Researcher: Which surface of the target, a Rab-GAP TBC domain-containing protein, does this minibinder cover?

The target is: MQDYRLRELFKPSMAELGLCMYQFECMIQEHLPELFVHFQSQSFHTSMYASSWFLTIFLTTFPLPIATRIFDIFMSEGLEIVFRVGLALLQMNQAELMQLDMEGMLQHFQKVIPHQFDGGPDKLIQAAYQVKYNSKKMKKLEKEYTTIKTKEMEEQVEIKVP

The starting binder is: SRFRRKMLAILRGLLRWARENGNPELARRARAAFDRVRRSGPGDKEAQFRAFLEVRRRAVERGDIEALKEIFYLMVRAAR

Modelled complex:
Amino acid sequence: MQDYRLRELFKPSMAELGLCMYQFECMIQEHLPELFVHFQSQSFHTSMYASSWFLTIFLTTFPLPIATRIFDIFMSEGLEIVFRVGLALLQMNQAELMQLDMEGMLQHFQKVIPHQFDGGPDKLIQAAYQVKYNSKKMKKLEKEYTTIKTKEMEEQVEIKVP
Amino acid sequence: SRFRRKMLAILRGLLRWARENGNPELARRARAAFDRVRRSGPGDKEAQFRAFLEVRRRAVERGDIEALKEIFYLMVRAAR
């Protein structure tokens, strides 16, 4: 059965953001397990700080020269650069984030991080490429997420209904 | 350049979508940005990106959530 509500639930833009959050959260757990536990202890959900990174490719986070450089790489390499930059930001700020509660961390993302690269994008991009990115694992996570969302969509549509 | 071509593809897609969805303000802005990017030099990436970002900024100001979702979709498609 193909109806309007099923097509709305499968729209690529919404599916890709949810997938990005799932994948990025798994990256945090793998690369920064201590910070991951801290985020959980503070109920600091990934979407609270990272959604805009993926929705805007850091446009709302950084000044134009930095955002342009990231977007140029994105046009060439896809979303990998957003994951790399996001994780690099967390690595660079881990010590400070570990000392903050949820509201303090939000303020840190809004007030501190945008100004850490006033010398231009090169240091940020260098750090992003030092992140060990596992493409095979990211594809595995994509399959896992798709399975999860398909089951949730079937339950939400109540497949048992005639 | 590749950047310029992909930026034009995003703006063309947005223009078409805006017309199909009865959004004449977005259509007008997407067309203006498309023309600006088309006339720009191939190495003027920051200027090209600024033209695109002005369209997005206007959508934010108007609270046009459906336009913002479509812009995101078009960006991802252009990146492959």
């Amino acid at each position: 059965m193909q109806d309007y509500r099923l097509r709305e639930l499968f729209k690529p833009s919404m599916a890709e953001l949810g997938l990005c959050m799932y994948q990025f959260e798994c990256m945090i757990q793998e690369h920064l397990p201590e910070l991951f536990v801290h985020f959980q202890s503070q109920s600091f959900h990934t979407s609270m700080y990272a959604s805009s990174w993926f929705l805007t490719i850091f446009l709302t986070t950084f000044p134009l020269p930095i955002a342009t450089r990231i977007f140029d790489i994105f046009m060439s390499e896809g979303l990998e650069i957003v994951f790399r930059v996001g994780l690099a930001l967390l690595q660079m700020n881990q010590a400070e984030l570990m000392q903050l509660d949820m509201e303090g961390m939000l303020q840190h993302f809004q007030k501190v991080i945008p100004h850490q690269f006033d010398g231009g994008p090169d240091k940020l991009i260098q750090a992003a490429y030092q992140v060990k990115y596992n493409s095979k694992k990211m594809k595995k996570l994509e399959k896992e997420y798709t399975t999860i969302k398909t089951k949730e969509m079937e339950e939400q549509v109540e497949i048992k209904v005639p | 350049s590749r950047f310029r071509r992909k930026m034009l593809a995003i703006l063309r897609g947005l223009l078409r979508w805006a017309r199909e969805n009865g959004n004449p303000e977005l259509a007008r802005r997407a067309r203006a940005a498309f023309d600006r990017v088309r006339r720009s030099g191939p190495g003027d990436k920051e200027a090209q990106f600024r033209a695109f970002l002005e369209v997005r900024r206007r959508a934010v100001e108007r609270g046009d959530i459906e336009a913002l979702k479509e812009i995101f979709y078009l960006m991802v498609r252009a990146a492959r």

Modeller: A largely hydrophobic patch around target L55, L59, L64, F71, F74 and M75, with acidic D72 alongside. Binder helices 1, 3 and 4 lie against it. All structures and binding effects here are computed estimates, unconfirmed by experiment. Each mutant is built on and compared with the reference, the best binder so far.

Researcher: Does F72→H, in binder helix 4, bind less or more avidly?

Modeller: Less avidly, by prediction. F72 rests against target F54 and L55, whereas the mutant cannot be placed reliably. In this design, the more polar ring may sacrifice needed packing.

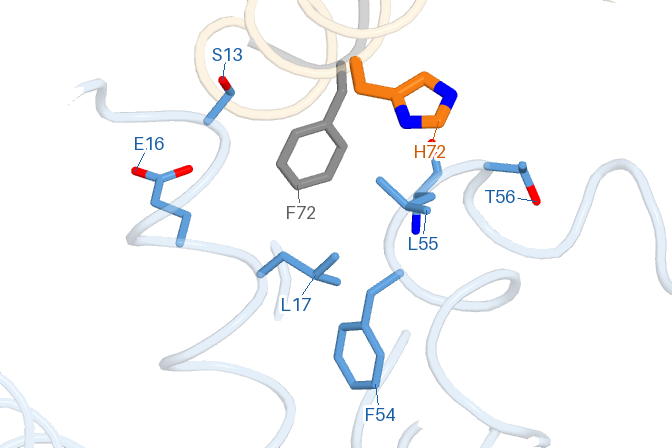
F72→H overlaid on the earlier pose, with the old side chain gray, the new one orange and target residues, including F54 and L55, blue. Each close-up shows one of several predicted models, with close polar atoms joined by dashes; the text goes by what most predictions agree on, which may be fewer bonds.

Researcher: Does F49→L, in helix 3, hold the target more firmly?

Modeller: Yes, more firmly in the model, so it becomes the reference. Leucine keeps target T68 and F71 and trades L64 and A67 for L59, which binder F52 now also reaches. A smaller hydrophobic side chain may let the helix settle better.

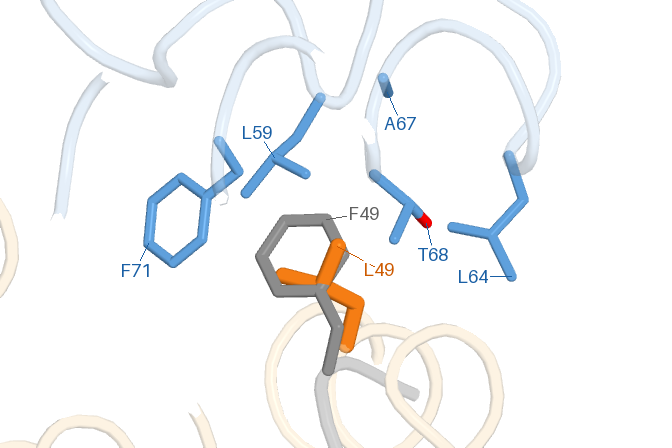
F49→L among target L59, L64, A67, T68 and F71.

Researcher: Is R56→A in helix 3, with V76→L in helix 4, an upgrade or a downgrade?

Modeller: A large predicted upgrade, and both swaps carry forward. Alanine gives up arginine's contact with target T56. Where valine only grazes target E16 and F74, the longer leucine packs against both and L79. Better filling is plausible, but either swap could be responsible.

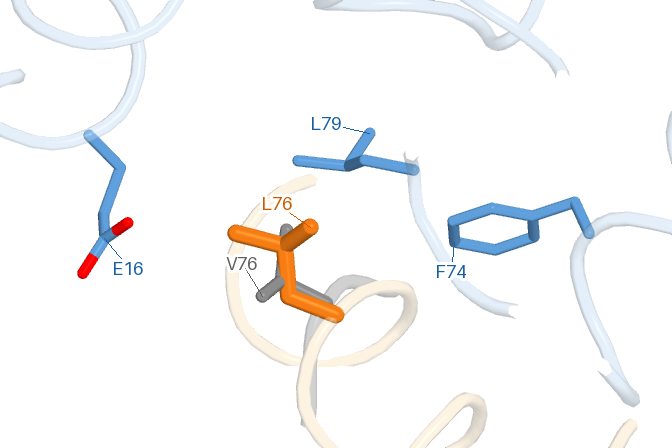
V76→L beside target E16, F74 and L79.

Researcher: Does L49→R bind less or more avidly than that reference?

Modeller: Less avidly, as computed. Arginine keeps target T68 and F71 and forms a salt bridge with D72, but leaves L59 and L64. Binder F3 and R50 also lose contacts. The gains, including some elsewhere, apparently cannot replace that packing.

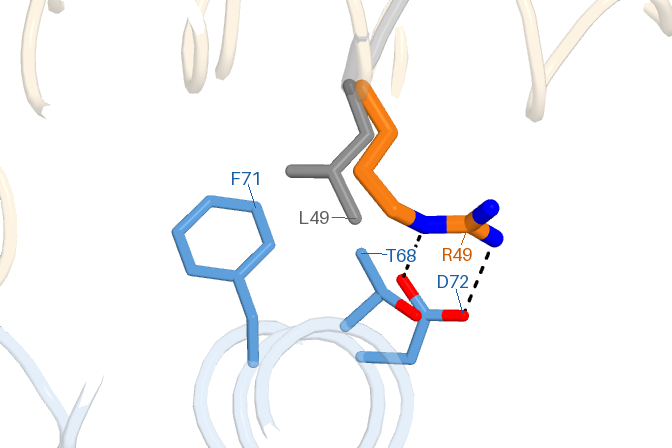
L49→R near target T68, F71 and D72, with the old binder overlaid on the new pose.

Researcher: Do E46→S and R50→W, in helix 3, give a firmer hold?

Modeller: No, the predicted hold is far weaker. E46 lies against target L64, while serine merely brushes L64 and T68. Tryptophan meets target L64 just as arginine does. Lost reach or added bulk could be the cause.

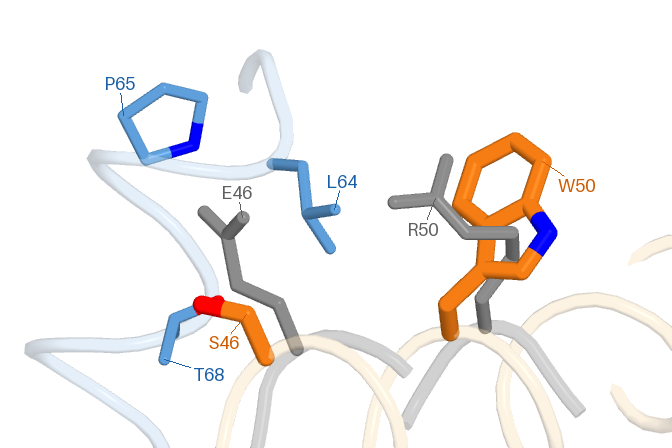
E46→S and R50→W by target L64, P65 and T68.

Researcher: Is E20→W, in helix 1, an upgrade or a downgrade?

Modeller: Neither; a sideways move in the prediction, so it is not kept. Glutamate has no stable partner, and tryptophan finds target Y4 without evident benefit.

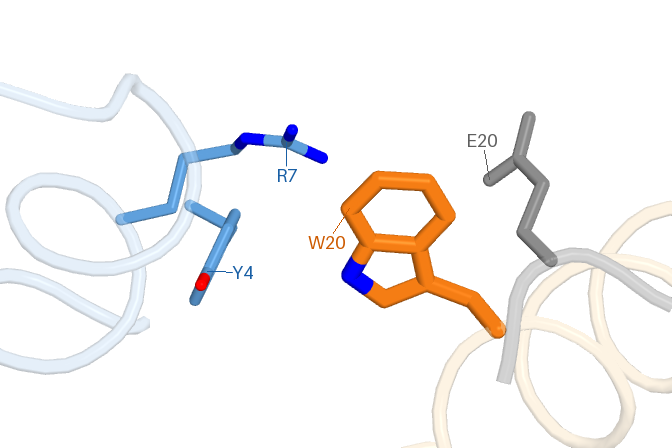
E20→W near target Y4 and R7.

Researcher: On the present reference, does F72→H bind less or more avidly?

Modeller: More avidly, the model says, and it is kept. Phenylalanine here touches target E16, L17 and L55. Histidine retains L55 and hydrogen-bonds to its backbone, though binder F52 and M75 lose some packing. Since this swap hurts the starting design, the intervening swaps probably help position histidine for that bond.

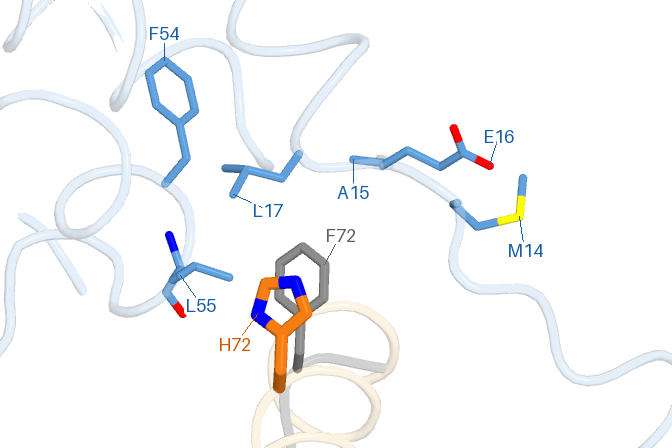
F72→H beside target E16, L17, F54 and L55.

Researcher: Does R2→S, in helix 1, leave the target bound more firmly?

Modeller: No, about as firmly by prediction, and the reference stands. Arginine only skims target S76, so little seems lost when serine makes no lasting contact. A salt bridge appears between binder E70 and target R7, without a net gain.

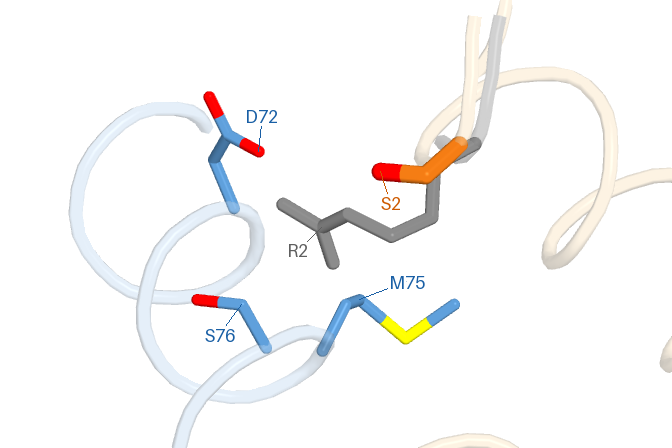
R2→S near target D72, M75 and S76.

Researcher: Is F3→H in helix 1, with A79→D in helix 4, an upgrade or a downgrade?

Modeller: A large computed downgrade. In the reference, F3 meets target F71 and D72, and A79 meets target F74; the mutant has no dependable bound arrangement. Burying polar or charged groups against aromatic rings is probably costly, though the swaps' effects cannot be separated.

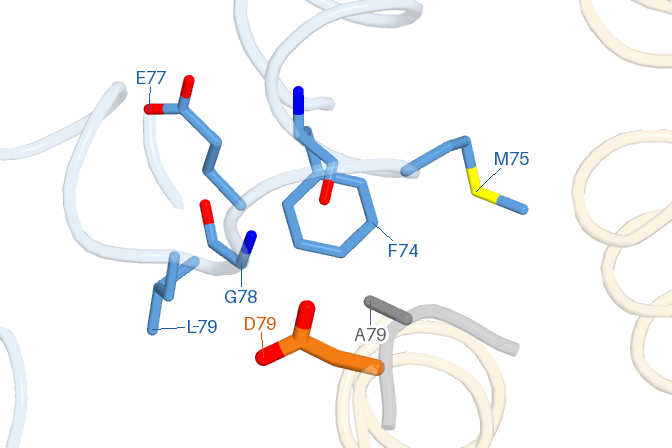
A79→D beside target F74, M75, E77 and G78.

Researcher: Does R80→D, at the binder's tail, bind less or more avidly?

Modeller: Less avidly, as modelled. Neither residue touches the target consistently, so contacts do not explain it.

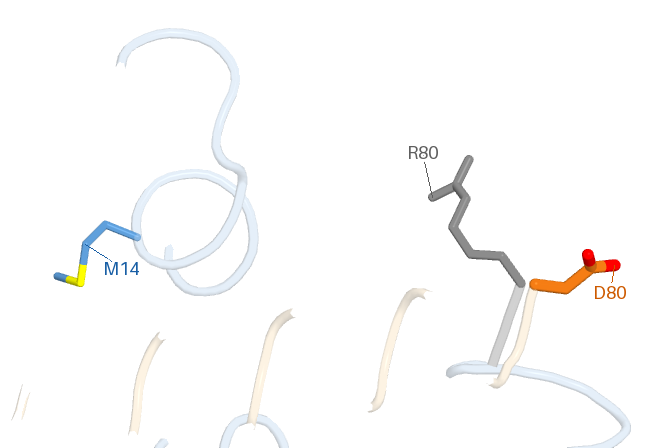
R80→D with target M14.

Researcher: Do K6→L in helix 1 and L53→Y in helix 3 tighten the hold?

Modeller: No, it is expected to be far looser. Leucine still touches target M75 but cannot make lysine's hydrogen bond to its backbone. Tyrosine keeps position 53 against target L59. Despite new contacts elsewhere, the missing bond or bulkier ring may hurt.

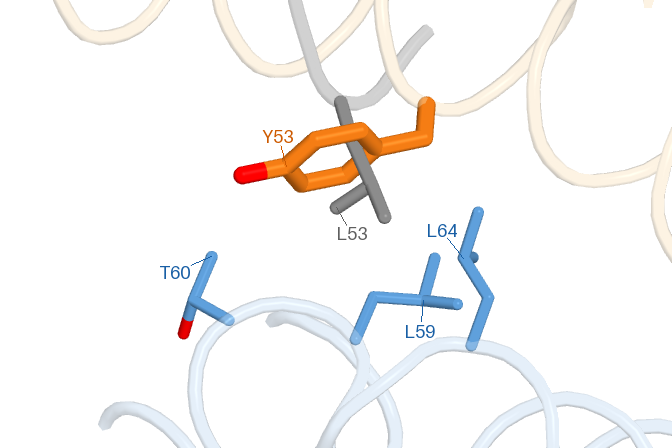
L53→Y beside target L59, T60 and L64.

Researcher: Is M75→L with A79→L, in binder helix 4, an upgrade or a downgrade?

Modeller: A steep predicted downgrade. Position 75 keeps target F71 and adds F74, while position 79 keeps target F74 and adds M75 and G78. However, the binder shifts and its L76 loses target F74, which suggests crowding from one or both swaps.

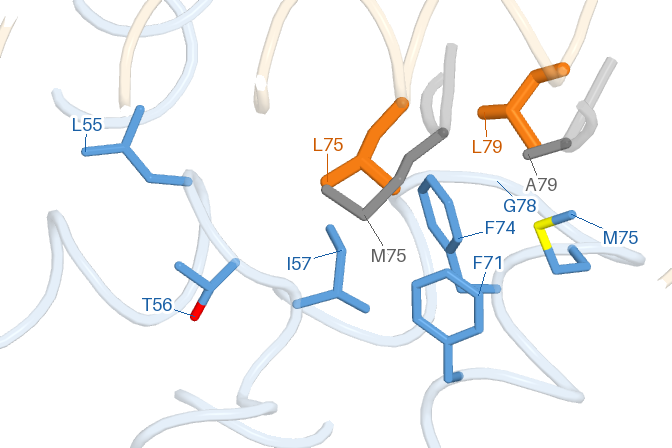
M75→L and A79→L around target F71, F74, M75 and G78.

Researcher: Does R2→Y bind less or more avidly?

Modeller: About equally avidly in the model, so arginine stays. Tyrosine turns a glancing touch on target S76 into packing and hydrogen-bonds to target D72. With serine also neutral, this position seems to matter little.

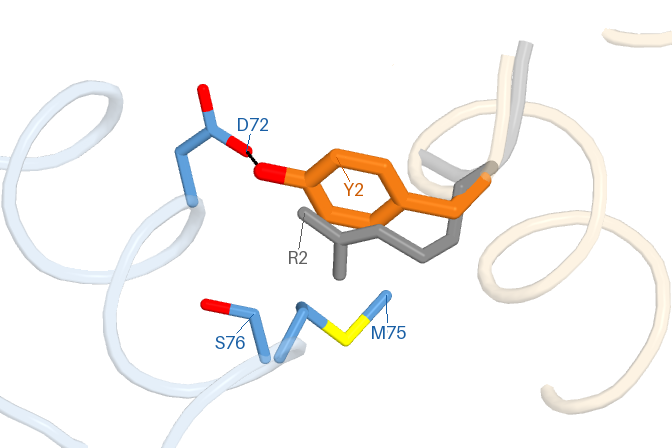
R2→Y near target D72, M75 and S76.

Researcher: Does F3→A alone hold the target more firmly?

Modeller: No, far less firmly, by prediction. Alanine loses the ring's contacts with target F71 and D72. The binder moves, making contacts elsewhere while its E46 leaves target P65 and T68. F3 therefore looks like an anchor.

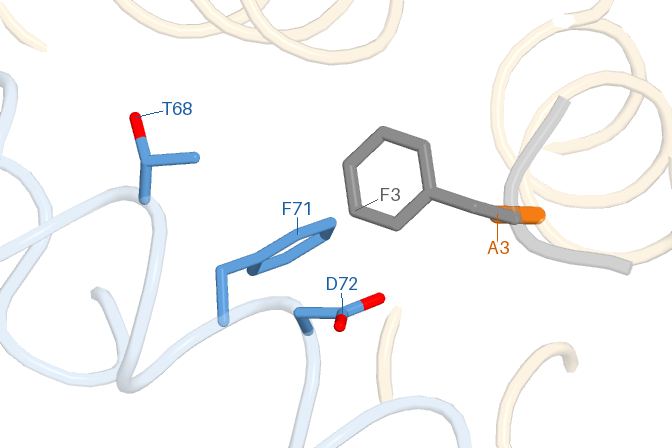
F3→A by target T68, F71 and D72.

Researcher: Is K6→R an upgrade or a downgrade?

Modeller: A modelled downgrade. Both side chains lie against target M75 and hydrogen-bond to its backbone, leaving the difference unexplained.

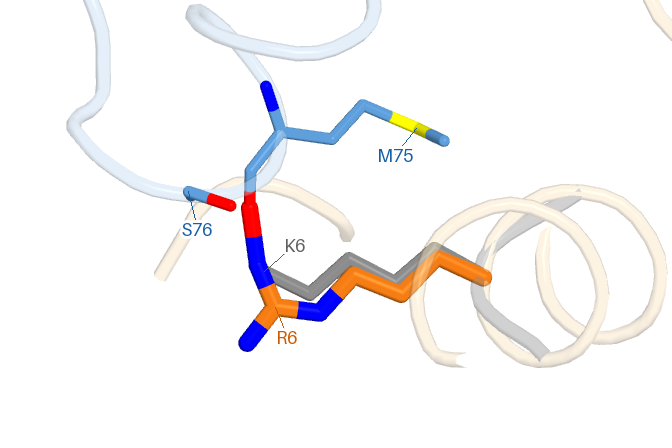
K6→R near target M75 and S76, with the old binder overlaid on the new pose.

Researcher: Does E46→V bind less or more avidly?

Modeller: Far less avidly, as computed. Glutamate spans target L64, P65 and T68, whereas valine misses P65. Reach may matter, which would also fit the mutant containing serine, and valine is less suited to a helix.

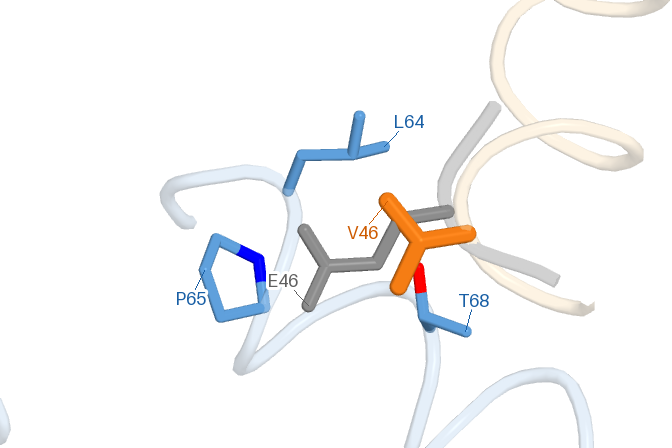
E46→V beside target L64, P65 and T68.

Researcher: Which design is best overall?

Modeller: The one carrying F49→L, R56→A, F72→H and V76→L. It is predicted to bind far better than the start, with a confidently modelled interface.

Its sequence is: SRFRRKMLAILRGLLRWARENGNPELARRARAAFDRVRRSGPGDKEAQLRAFLEVARRAVERGDIEALKEIHYLMLRAAR

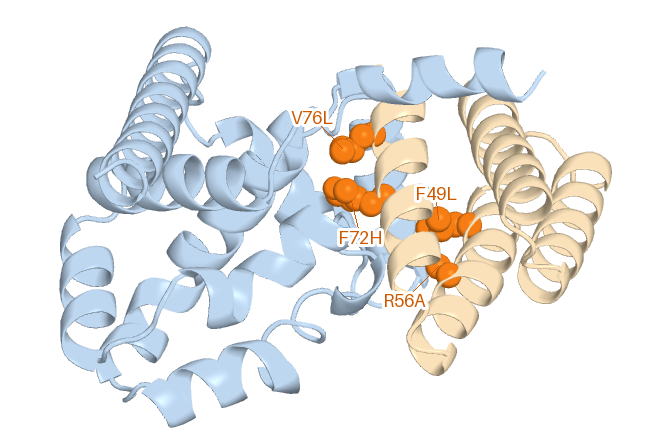
The final complex, with the target pale blue, the binder pale orange and side chains that differ from the start as orange spheres.

Researcher: What does this target want from a binder?

Modeller: The predictions favor hydrophobic side chains of fitting size: binder F3, M7, L49 and M75 around target F71, binder L53 on target L59, and binder L76 and small A79 on target F74. The gain with L76 comes paired with A56.

They also favor well-placed polar residues: binder K6 and H72 bonding to the backbone at target M75 and L55 respectively, binder K45 and E70 pairing with target D72 and K11, and binder E46 reaching target P65. Histidine's benefit appears only with the other retained swaps present.

They argue against shrinking binder F3 or E46, placing arginine at 6 or 49, or reversing the charge at 80. Polar swaps at 3 and 79 together, leucines at 75 and 79 together, and K6→L with L53→Y also fare poorly. Extra contacts from binder positions 2 and 20 bring no predicted gain.